Mutations of a minibinder against a eukaryotic peptidyl-prolyl cis-trans isomerase

Target sequence: MSSQWEIRFSNSRRLPYFYDHVSQQSTWEIPQGHTEESIRSLPGAKYLDPANAPGSAADKPDKVRASHLLIKHAGSRRPSSWKEANITRSKQDAIEQLKKFEQELQQDSSKDKFASLASVHSDCSSARAGGDLGFFQRGQMQKPFEDAAFGLKPGELSSIVDTDSGVHLIYRTA

Starting binder sequence: DFYLTPAELEIIKNIIEDALDLYTEPEAAKRFAEQIYEELKKDLSPGFYERFMREFEEAVRRR

The two are predicted to dock like this:
């Protein structure tokens, strides 16, 4: 009997499984006639990688990696940075600066463009790393920052985010 | 070993203050601070890391 196997994902078990369109049979095990190598050619082979699971940690992640561009202002908790010892600009001026960068990033939303803007303009020491903050989990950052970052997909840019540190653009990289 | 320039001391201060300003959890702040150090280490004097870690631990204790 011919077969037409594909790999599907079980939401209840959180595991990939094999489904045959011809017989309508499902199995957790590599089907007869296939090997660990040959199943990588089946439709749905992406689910063999846990990162591709629908509704998985990849969709609702335990941790994210993000970069940010921070513009501080006189009301910031620490109105000082590597760029400027005493920051006196108003919050509104900081927001206007971010709006200009937001417009540039709408025209070029690449990781490299964000990093270049952050390297020059961010009031955070992460500017030296293109704004990269590395991976973090919920509970580790200021809440408005956390909520914005975890609400992004990889490659997405946030709206302007206001925290006690200042105002941010956030770019999720992983 | 402790011959840091005034500029390097300012870098230490800024990294520590940024880490503790942005992060609510000290271990996450430490990982951020270490990541920035790794980006800089080839340009820094010997002893920067040890002084940096001492200053970080003291800053955490003051909070």

Nothing here was measured: all structures and binding effects are computed predictions.

Mutant 1. Predicted consequence of D21M+L40F: preserved binding. In the binder's first helix, Met21 gives up the aspartate's salt bridge to target Arg77 and hydrogen bond to Ser165, resting instead against Arg77, Arg78 and Ser165. In the second helix, Phe40 lies against target Arg128 as leucine did. Nonpolar contact may offset the lost polar bonds.

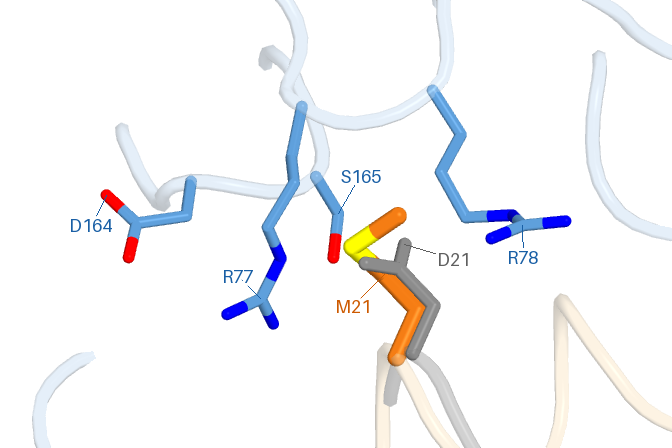
D21M beside target Arg77, Arg78 and Ser165, with the old side chain gray, the new one orange and target residues blue. Here and below, any dashes link polar atoms that lie close in one sampled model; the discussion ignores those that don't recur across predictions.

Mutant 2. Given L22V+Y23V, the model would expect weaker binding than the working design, still the starting sequence. At the end of the binder's first helix, Val22 still meets target His68 but loses the backbone hydrogen bond to Gln142. In the following loop, Val23 keeps contact with target Met141 but cannot bond to the Leu133 backbone as tyrosine did. Short, branched side chains may fit this turn poorly.

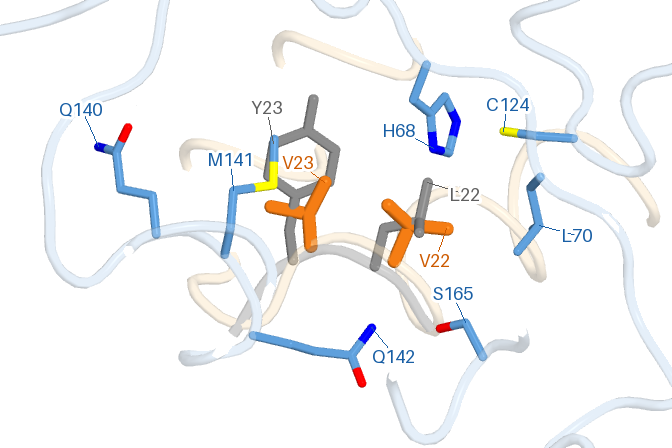
L22V+Y23V with target His68, Met141 and Gln142.

Mutant 3. For the I11K+L22Y variant, the interface is predicted to bind far worse. Binder position 11 makes no lasting contact either way. Tyr22 reaches beyond target His68 to Leu70, Cys124 and Ser165, while binder Asp18 stops nestling against Ser125 and binder Arg31 loses its bond to Gln140. The larger ring may displace the helix, though the lysine could contribute.

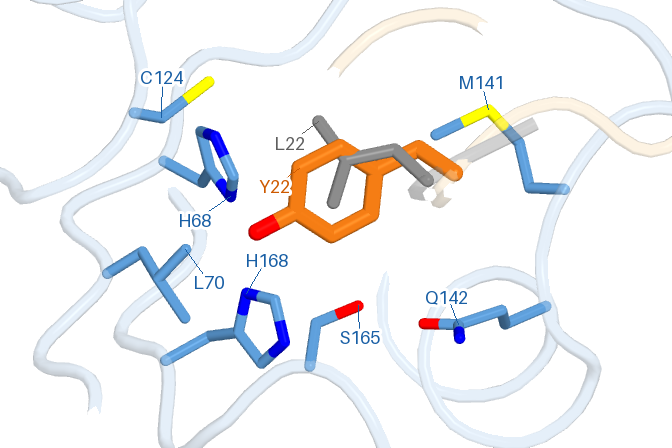
L22Y among target His68, Leu70, Cys124 and Ser165.

Mutant 4. Our model suggests that D18R+Y23F severely hinders recognition of the target. No reliable bound arrangement emerges. Binder Asp18, in the first helix, had formed salt bridges with target Lys72 and Arg78 and hydrogen bonds with Ser125, so arginine plausibly brings repulsion. Phe23 also lacks the hydroxyl that reached the target's Leu133 backbone.

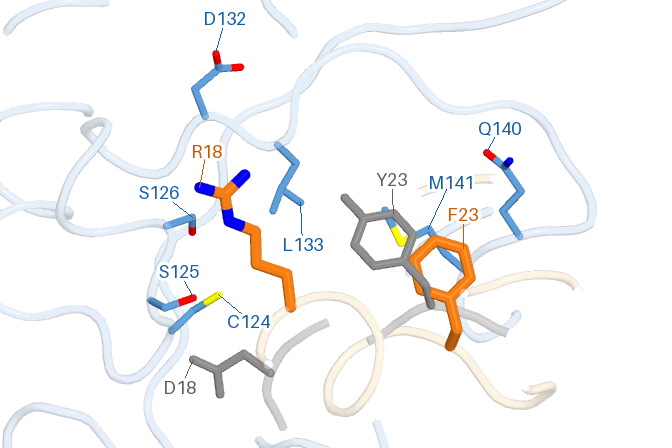
D18R+Y23F near target Ser125, Leu133 and Met141.

Mutant 5. D21Q+L22H: a worse binder in prediction. Neutral Gln21 still touches target Arg77 and Ser165 but loses the salt bridge and hydrogen bond to them. His22 keeps leucine's contacts and adds a bond to target Ser165. Since the mutant carrying Met21 tolerated losing that salt bridge, the polar ring at 22 is the likelier cost.

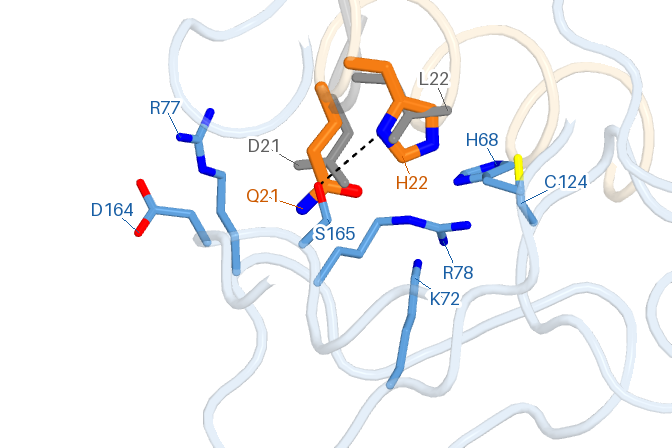
D21Q+L22H with target His68, Arg77 and Ser165.

Mutant 6. The interaction made by the A28R+Q35L variant is predicted to lose strength against the working design. In the binder's second helix, Arg28 keeps alanine's contact with target Gln140 and adds bonds to the Leu133 and Phe135 backbones. Leu35 trades a bond to the target's Asp132 backbone for contact with Asp132 and Leu133. Binder Leu22 and Arg31 lose their bonds to target Gln142 and Gln140, respectively, perhaps because the arginine crowds the interface.

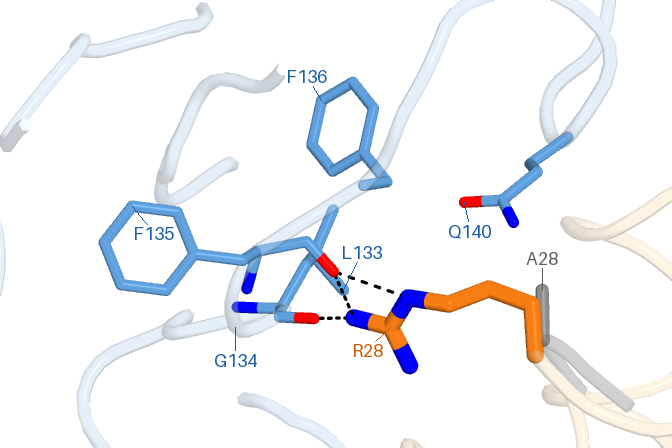
A28R beside target Leu133, Phe135 and Gln140.

Mutant 7. Expected consequence of E25W+Q35L: essentially preserved binding. Trp25, in the binder's loop, still lies against target Gln140 but lacks glutamate's hydrogen bond to it. Leu35 repeats the exchange seen in mutant 6. Its tolerance here points to Arg28 as that mutant's problem.

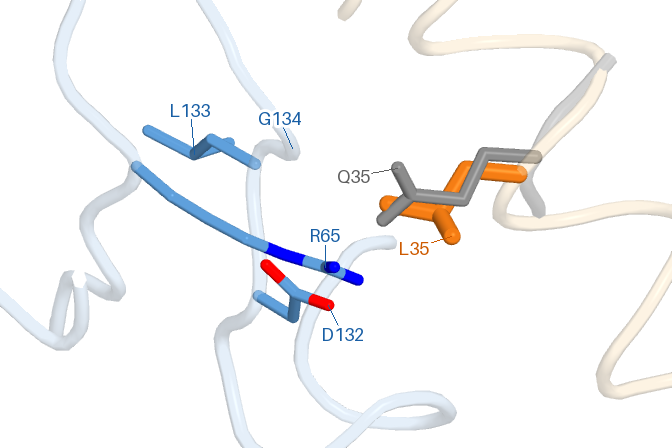
Q35L beside target Asp132 and Leu133.

Mutant 8. Given E17W+Y23Q, the model would expect greatly diminished binding. The binder finds no dependable placement. Tryptophan removes the acid in the first helix that paired with target Arg78, and glutamine replaces the ring that lay on target Met141. Either loss could be responsible.

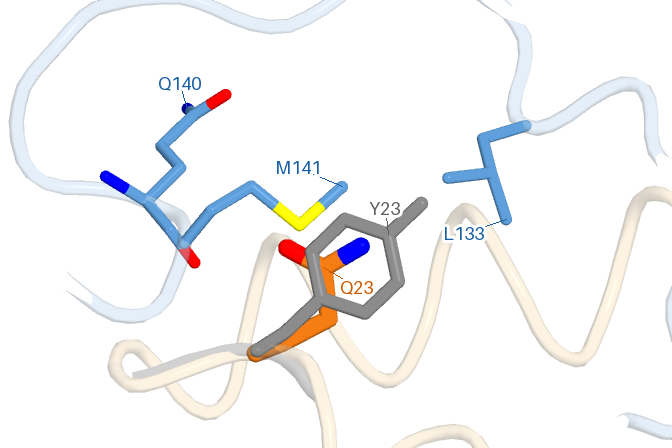
Y23Q near target Leu133, Gln140 and Met141.

Mutant 9. For the D18T+E25T variant, the interface binds far worse in the model. Thr18 retains only contact with target Cys124, losing the bonds to Lys72, Arg78 and Ser125, and Thr25 leaves target Gln140. The binder shifts, and its Asp21 loses its salt bridge to Arg77. Asp18 appears to anchor the helix in a way that a small neutral side chain cannot.

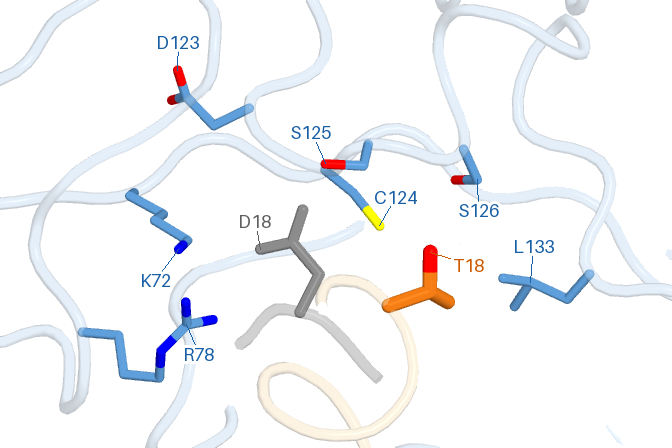
D18T with target Lys72, Arg78, Cys124 and Ser125.

Mutant 10. Our model suggests that E17D+Y23L has little effect on recognition of the target. Asp17 keeps the salt bridge to target Arg78. Leu23 lies against target Gln140 and Met141 without bonding to Leu133, and binder Leu22 loses its backbone bond to Gln142. A sizeable hydrophobic side chain seems sufficient at 23.

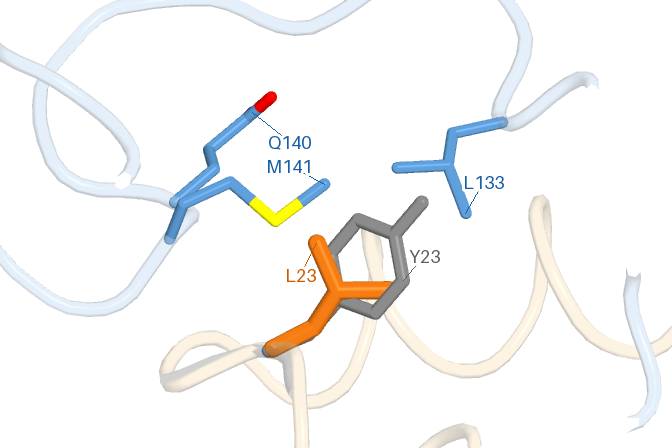
Y23L beside target Leu133, Gln140 and Met141.

Mutant 11. D18H+L22Y: a far worse binder, as computed. The model cannot settle on a bound position. Histidine removes the negative charge facing target Lys72 and Arg78, while tyrosine adds bulk at target His68. Both positions have been altered in earlier mutants with poor predictions, so blame cannot be divided.

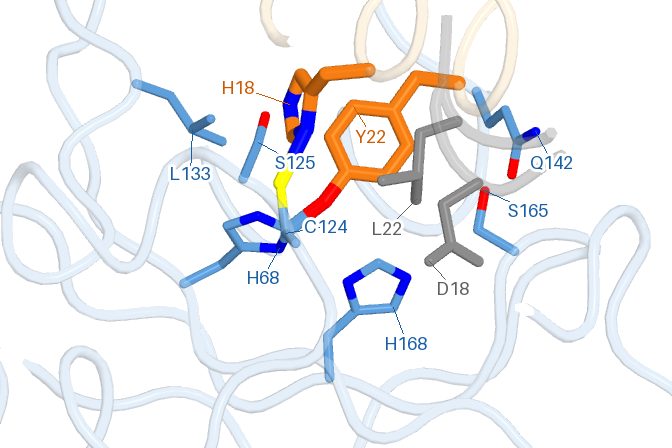
D18H+L22Y near target His68, Cys124 and Ser125.

Mutant 12. The modelled interaction made by the L22D+E25S variant loses strength against the working design. Asp22 abandons target His68 for hydrogen bonds to Gln142 and Ser165, while binder Asp21 loses its own bond to Ser165. Ser25 no longer holds target Gln140. Polar bonds at 22 appear a poor substitute for leucine's hydrophobic fit.

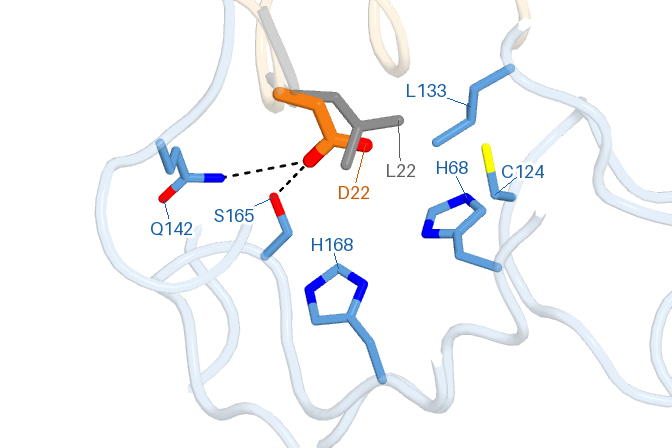
L22D with target His68, Gln142 and Ser165.

Mutant 13. Predicted consequence of N14Y+I15V: greatly strengthened binding. In the binder's first helix, Asn14 made only a backbone hydrogen bond to target Ser125. Tyr14 instead lies against the target loop of Ser80, Ser81 and Trp82 and bonds to Ser80. Position 15 only grazes target Ser125 before and after, so the ring's new contact surface is the likely source of the gain. This mutant becomes the working design.

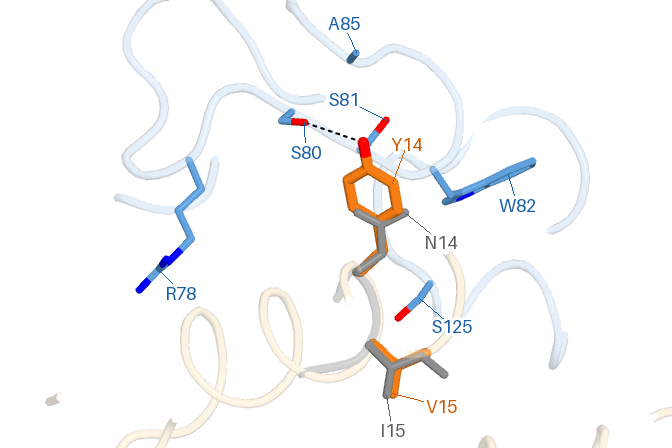
N14Y+I15V with target Ser80, Ser81, Trp82 and Ser125.

Mutant 14. Given F32Y+Q35L, the model would expect improved binding. In the binder's second helix, Tyr32 keeps phenylalanine's contacts with target Ser126 and Leu133 and adds hydrogen bonds to Ser125 and the Ser126 backbone. Leu35 loses the bond to target Asp132 and only brushes that area. The added hydroxyl probably explains the gain, though it is not tested alone. Both mutations join the working design.

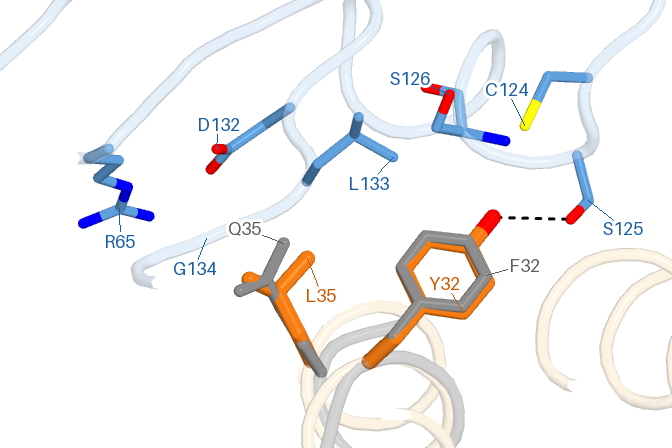
F32Y+Q35L with target Ser125, Ser126, Asp132 and Leu133.

Mutant 15. For the V15I+L40I variant, the interface is predicted to bind about the same. Ile15 touches target Ser125 more lightly than valine, and Ile40 rests on target Arg128 as leucine does. Restoring isoleucine at 15 without evident cost supports Tyr14 as the driver in mutant 13.

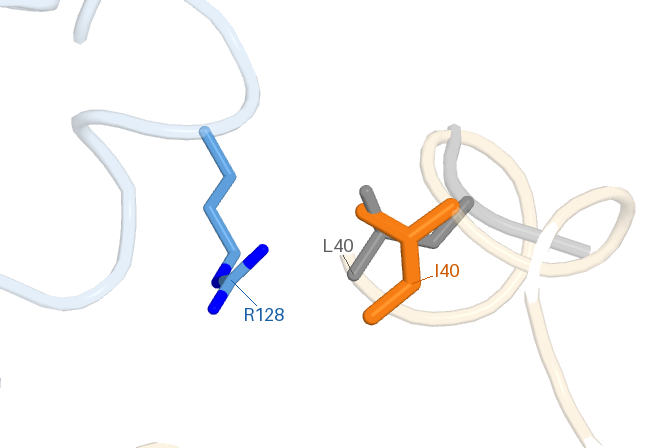
L40I beside target Arg128.

Mutant 16. Our model suggests that A7R+T24P hinders recognition of the target. Ala7, early in the binder's first helix, had no lasting contact, whereas Arg7 puts a positive charge near target Arg128. In the loop, proline lacks both threonine's hydroxyl and its backbone NH. It loses the bonds to target Gly139 and Gln140 and touches only Met141. Repulsion, lost bonds or both may be responsible.

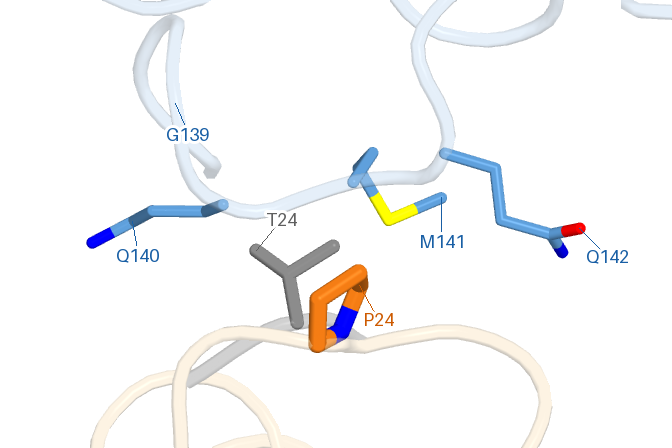
T24P beside target Gly139, Gln140 and Met141.

Mutant 17. E17L+T24P: a far worse binder in prediction. Leu17 touches target Arg78 but cannot pair with its charge, and Pro24 again keeps only Met141. Binder Asp18 and Asp21 take up Arg78 while losing their bonds to target Lys72 and Ser165, respectively, and binder Glu25 loses its bond to Gln140. The acid at 17 may keep this charged network in order.

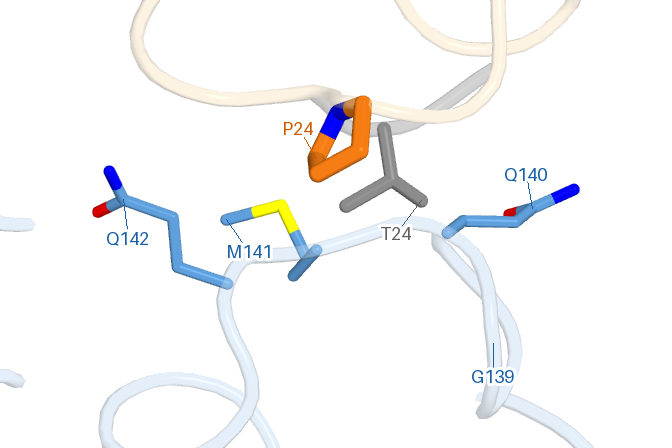
T24P with target Gly139, Gln140, Met141 and Gln142.

Mutant 18. The interaction made by the Y23F+T24P variant is expected to roughly keep the strength of the working design. Phe23 loses the bond to target Leu133 but lies against Phe136 as well as Met141, and binder Arg31 gains a bond to the Phe135 backbone. Pro24 sheds the same bonds as before. Either these gains compensate, or the partner mutations caused most of the decline in mutants 16 and 17.

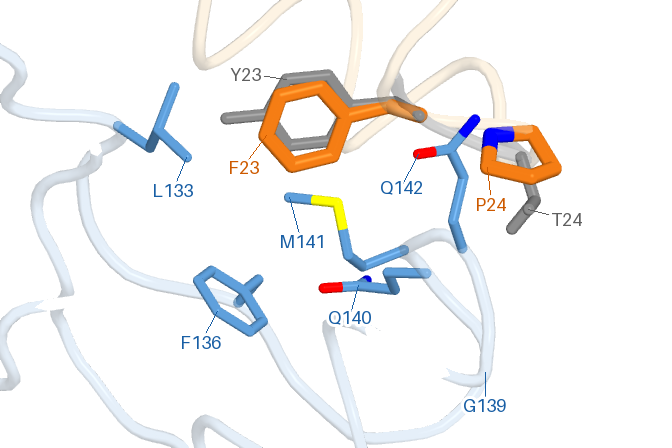
Y23F+T24P with target Leu133, Phe136 and Met141.

Mutant 19. Predicted consequence of A28L+R31H: greatly weakened binding. Leu28 touches target Gln140 as alanine did, while His31 loses arginine's hydrogen bond to it. These contacts alone hardly explain so large a drop. Crowding at 28 is possible, as with Arg28.

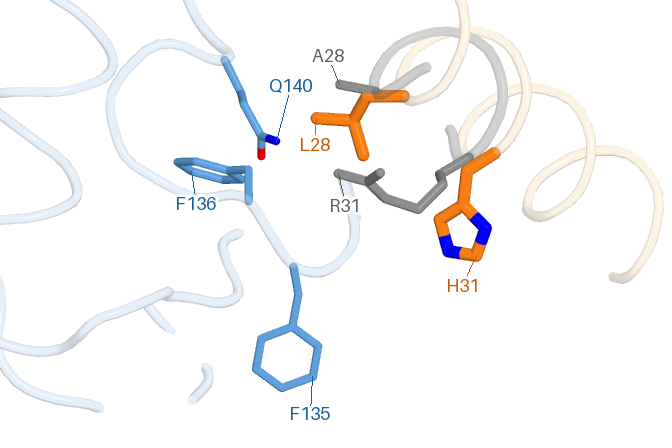
A28L+R31H near target Phe135, Phe136 and Gln140.

The best design overall is mutant 14, which carries N14Y+I15V+F32Y+Q35L. It has a confidently modelled interface and is predicted to bind far better than the start.

Final binder sequence: DFYLTPAELEIIKYVIEDALDLYTEPEAAKRYAELIYEELKKDLSPGFYERFMREFEEAVRRR

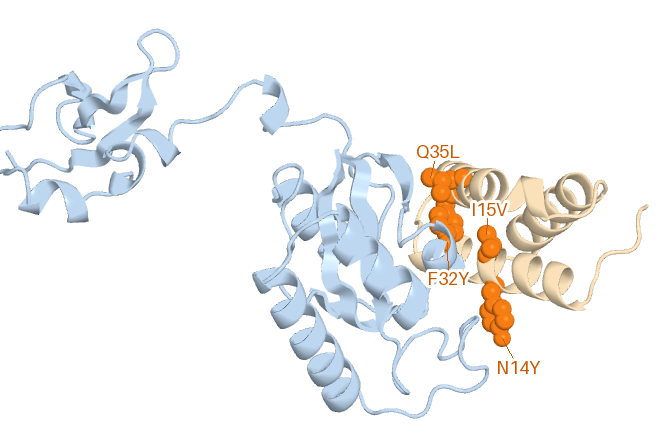
The final complex, with the target pale blue, the binder pale orange and side chains that differ from the start as orange spheres.

Since mutations came in pairs, the preferences at individual positions are inferences. On the binder's first helix, the predictions favor tyrosine at 14 against the target's Ser80 to Trp82 loop, an acid at 17 for Arg78, and aspartate at 18 for Lys72 and Ser125. Leucine is favored at 22 against target His68, where smaller, aromatic and charged replacements all accompany poorer predictions. Position 21 tolerates methionine as well as aspartate.

In the binder's loop, the predictions favor a sizeable hydrophobic side chain at 23 against target Met141. Threonine at 24 is the safer choice for bonding to Gly139 and Gln140, although proline is tolerated beside Phe23. On the second helix, they favor alanine at 28 and arginine at 31 near target Gln140, and tyrosine at 32 reaching Ser125, Ser126 and Leu133. Binder positions 15, 35 and 40 accept the substitutions tried. The changes to avoid are removing the acids at 17 and 18, adding bulk at 22 or 28, and placing positive charge near target Lys72, Arg78 or Arg128.